Engineer: The target is a globin family profile domain-containing protein from a viral metagenome. The site mixes greasy and charged side chains, mostly on helices. How does a minibinder cover the first kind while satisfying the second?

Target: MSVLSAFNNQLLAFFEEMSETYPEEKDIKTATETLKVLKKMNPKLIHATFMETVHKEFREPILSRNDEYLVRRAHEIMHEKFSEMAFAFWIFDKHWKTMTDTNKNHVWDYCKVLIVLAEKVPVDKA

Starting binder: KKKFSKSQKIFIAVFRLTAYRPENGISEEKYERMARAVLREIENTDPDLEEIDEILEKVIPKFR

Analyst: Every structure and outcome here is computed, and none is measured in an assay. The binder's first helix lies along target T34, L38, L45 and M85, while its second meets V37, K40 and M41. Each design is compared with the parent sequence, the best so far.

Engineer: With F11Y and Y31P, would the binder lose grip?

Analyst: Yes, its predicted grip loosens. In the first helix, Y11 keeps phenylalanine's contacts and adds target T49. In the second, P31 only grazes target V37, which tyrosine covers. Proline may disturb that helix, but neither replacement is isolated.

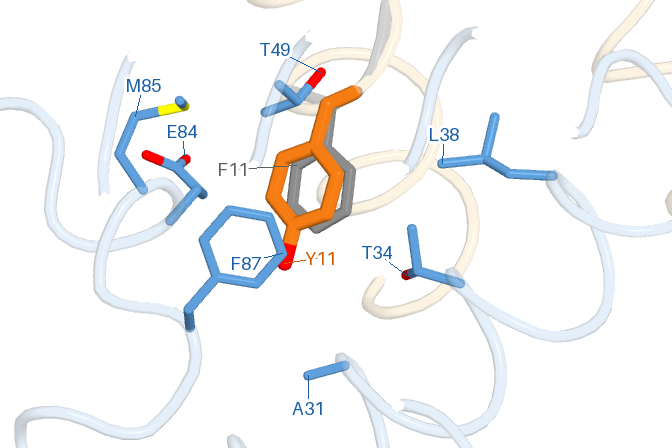
F11Y near target T34, L38, M85 and F87, with the old side chain gray, the new one orange and target residues blue. The close-ups each come from a single predicted structure, whose polar contacts are dashed; the text follows the consensus of the predictions, so the two can differ.

Engineer: Do V14L and E28P leave binding unchanged?

Analyst: No, predicted binding goes down. Binder V14 touches target T34 and L38, whereas leucine holds only L38. P28 loses glutamate's faint contact with target K40. Either poor fit or a strained second helix could be responsible.

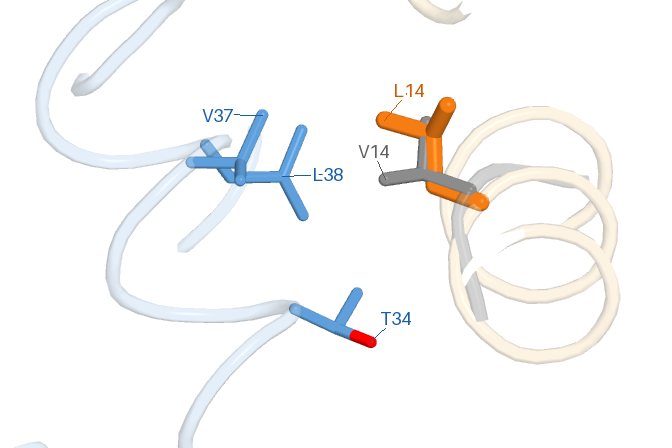
V14L beside target T34, V37 and L38.

Engineer: Is F11M with A19K worth pursuing?

Analyst: Not for binding, which is predicted to stay about level. Flexible methionine trades target T34 and F87 for L35, L45, I46 and T49. K19 forms a salt bridge with target D27, where alanine only brushes T30, yet the pair brings no net gain.

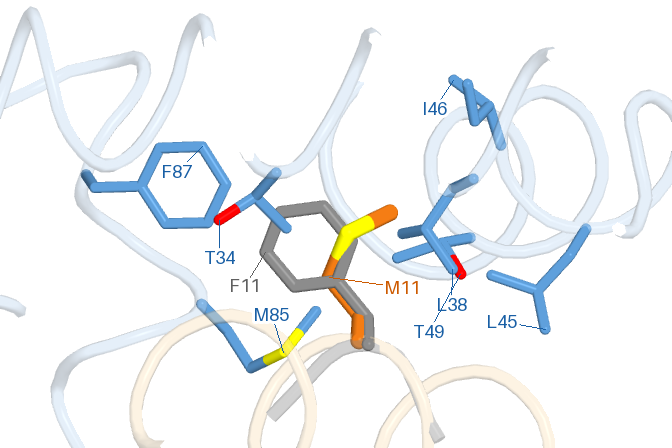
F11M among target L38, L45, I46, T49 and M85.

Engineer: Would F11L loosen the grip?

Analyst: No, the modelled grip stays about the same. Leucine keeps only target M85, giving up T34, L38 and F87, while binder Q8 picks up M85. The contacts don't explain why this costs so little.

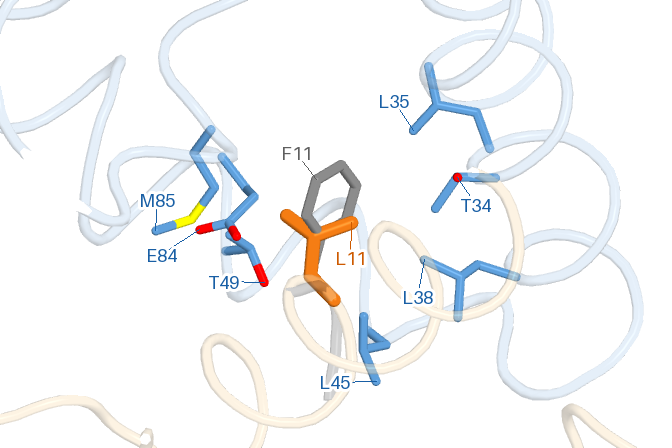
F11L with target T34, L38 and M85.

Engineer: Is binding unchanged by T18S and A19L?

Analyst: No, it is expected to fall. In the first helix, S18 keeps threonine's hydrogen bond to target T34 but loses contact with T30 and E33. L19 rests against T30 more fully than alanine, apparently without compensating.

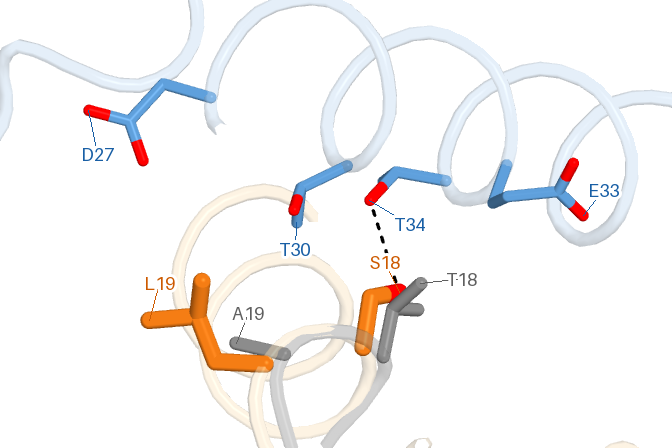
T18S and A19L near target D27, T30, E33 and T34.

Engineer: Is T18S alone worth pursuing?

Analyst: No, it is predicted to bind worse. Again the hydrogen bond survives while contact with target T30 and E33 goes. Serine lacks threonine's methyl group, so the lost packing probably matters.

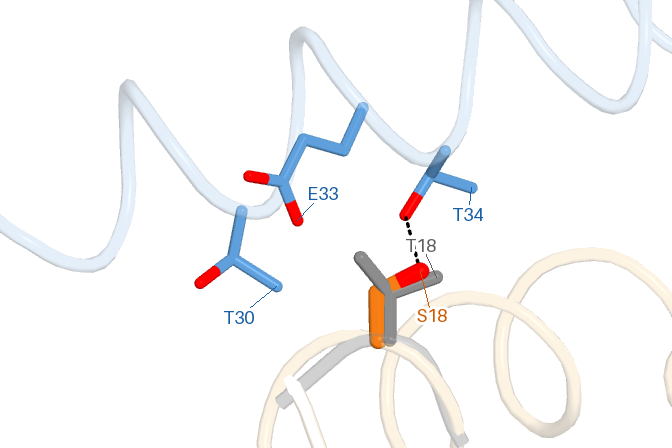
T18S facing target T30, E33 and T34.

Engineer: Would R16P cost the binder its grip?

Analyst: Yes, predicted binding is far worse, and the binder can no longer be placed reliably. Arginine forms a salt bridge with target E84. Proline removes that charge and a backbone hydrogen bond within the first helix, and either loss could contribute.

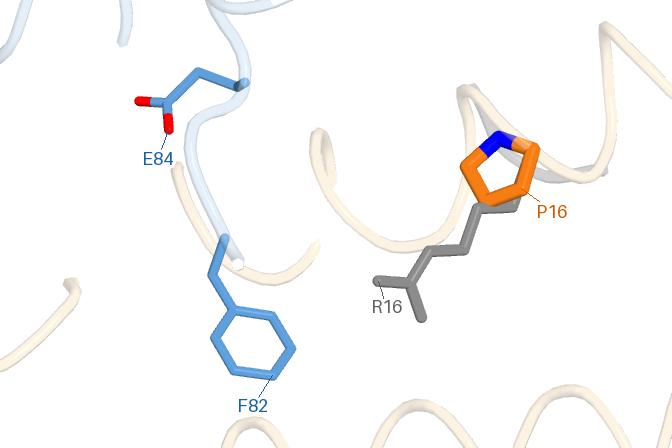
R16P near target F82 and E84.

Engineer: Does Y31H leave binding as it is?

Analyst: Yes, essentially unchanged in the prediction. Histidine leans on target V37 as tyrosine does, suggesting that a smaller ring suffices. Binder E32 also meets V37, losing its salt bridge with target K40.

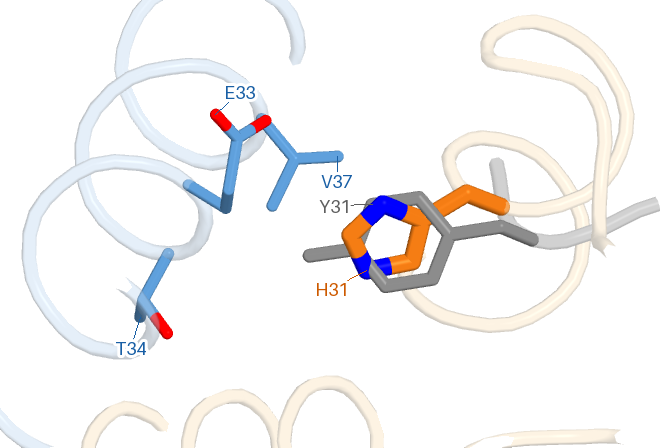
Y31H beside target E33, T34 and V37.

Engineer: Are F11Y and T18D worth pursuing together?

Analyst: Not for binding, as the computed result is about even. Y11 swaps target F87 for E84. D18 gives up target E33 and T34 but touches T30 and hydrogen bonds to it, perhaps supplying what serine cannot. Tyrosine's tolerance here casts suspicion on Y31P in the earlier pairing.

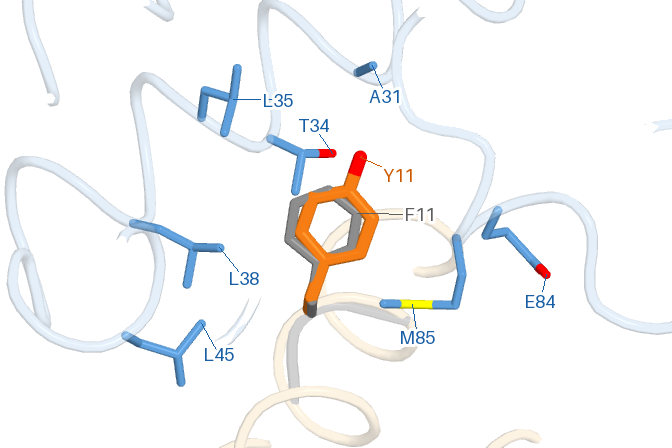
F11Y among target T34, L38, E84 and M85.

Engineer: Would I12V with R36Q weaken the hold?

Analyst: No, the predicted hold is similar. The smaller V12 still touches target E84 and M85, and Q36, like arginine, lies against target M41. Binder F4 and Q8 gain M85, and binder E50 gains F82, without evident benefit.

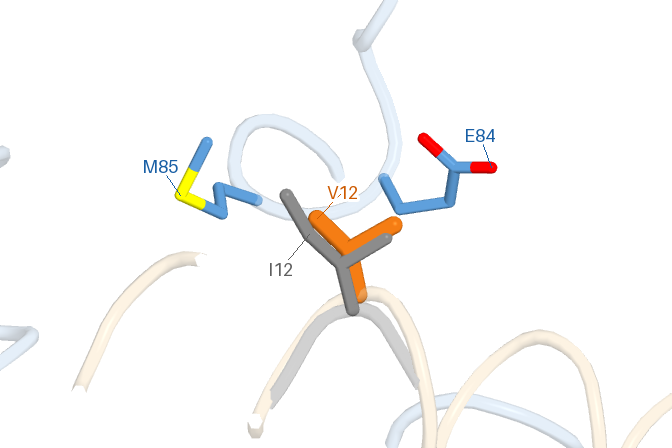
I12V next to target E84 and M85.

Engineer: Do K1S and L39I leave binding unchanged?

Analyst: No, predicted binding goes up, and this becomes the parent sequence. Neither lysine nor serine at the binder's tip makes lasting contact, and I39 meets target M41 as leucine does. Binder F4 gains target F82 and M85, and Q8 gains M85. Better seating of the opening loop may help, but neither replacement can be credited separately.

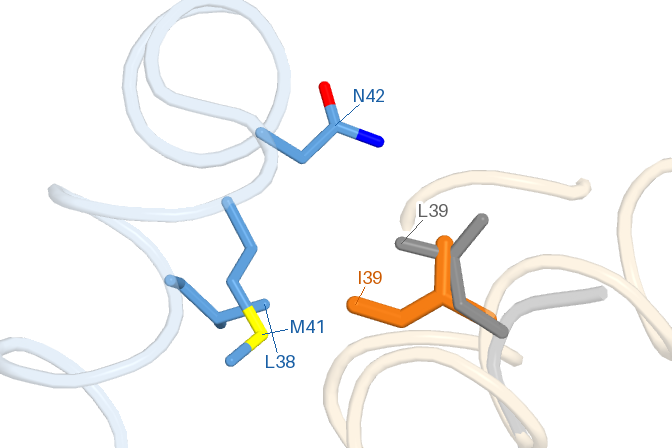
L39I near target L38, M41 and N42.

Engineer: Is E32A worth pursuing?

Analyst: No, it is expected to bind worse. In this parent sequence, E32 forms a salt bridge with target K40 and lies against M41, which alanine scarcely reaches. Binder E43 also loses a hydrogen bond to target N42. Since Y31H sheds the bridge harmlessly, side chain length may matter alongside charge.

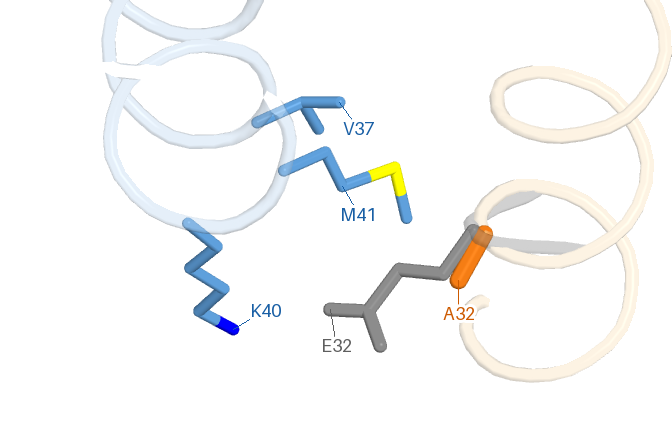
E32A opposite target V37, K40 and M41.

Engineer: Would P22L make it lose grip?

Analyst: No, its predicted grip tightens, and the replacement joins the parent sequence. Proline, late in the first helix, has no persistent target contact. Leucine reaches target K29 and T30, probably extending the interface over their nonpolar portions.

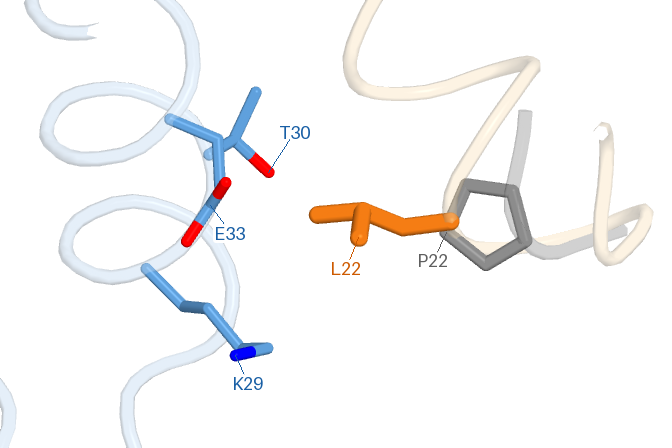
P22L beside target K29, T30 and E33.

Engineer: Does V14Q leave binding unchanged?

Analyst: No, computed binding drops. Glutamine keeps target L38 but loses T34, as leucine does here. Other contacts shift, with binder S7 leaving target L45 and L22 moving from K29 to E33. This spot seems to suit compact valine over longer side chains.

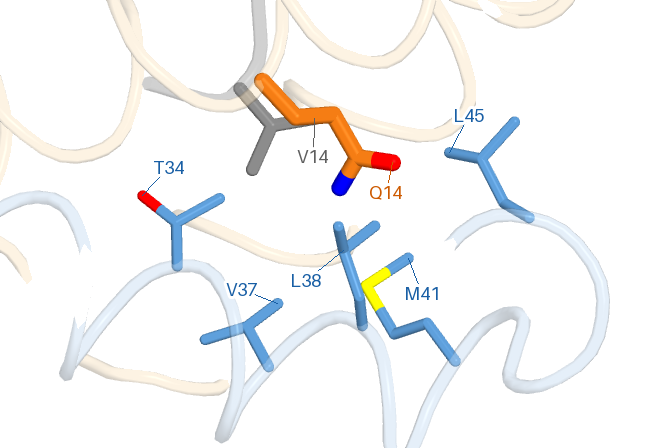
V14Q near target T34, V37 and L38.

Engineer: Is F15L worth pursuing?

Analyst: Not for binding, where little change is predicted. Leucine keeps target T30 and E84, gives up A31 and F87, and adds T34. Nonpolar bulk seems sufficient at this first-helix position, even without a ring.

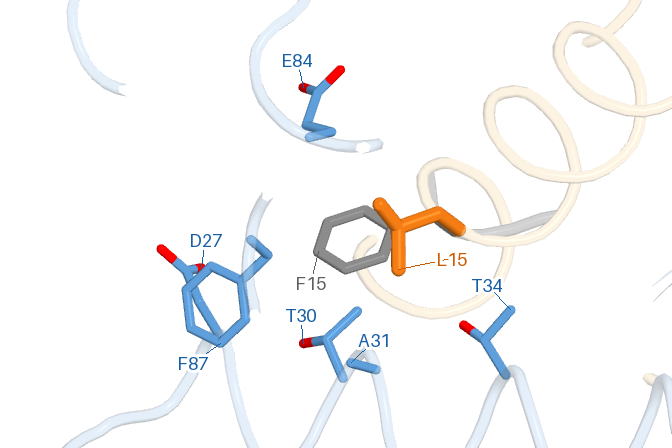
F15L among target T30, A31, T34, E84 and F87.

Engineer: Would F11M alone loosen the grip?

Analyst: No, the modelled grip is much the same. Methionine retains target L38, L45 and M85 and exchanges T34 for I46 and T49. This greasy patch appears to accept several shapes, and the parent sequence keeps F11.

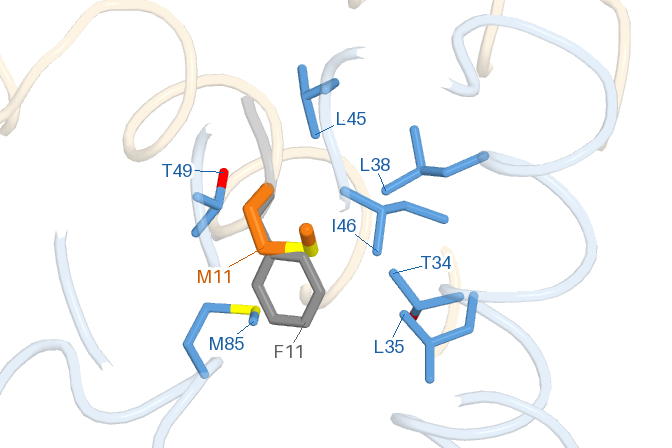
F11M among target L38, L45, I46, T49 and M85.

Engineer: Which design is best overall?

Analyst: The one carrying K1S, L39I and P22L. It is predicted to bind far better than the start, with a confidently modelled interface.

Final binder: SKKFSKSQKIFIAVFRLTAYRLENGISEEKYERMARAVIREIENTDPDLEEIDEILEKVIPKFR

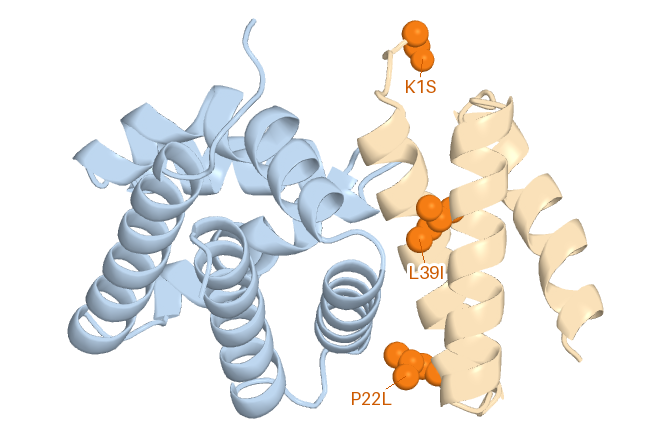
The final complex, with the target pale blue, the binder pale orange and side chains that differ from the start as orange spheres.

Engineer: What does this target want from a binder?

Analyst: The predictions favor a largely nonpolar first-helix face: compact valine at binder position 14 against target T34 and L38, threonine at 18 for both packing and hydrogen bonding, and leucine at 22 against K29 and T30. Positions 11, 12 and 15 accept varied hydrophobic side chains, with no gain from those tried.

They also favor keeping binder R16 opposite target E84, E32 alongside K40 and M41, and a ring at 31 against V37, with S1 and I39 retained as a pair. They argue against serine at 18, alanine at 32, longer side chains at 14 and new prolines in the contacting helices, though only R16P tests a proline alone.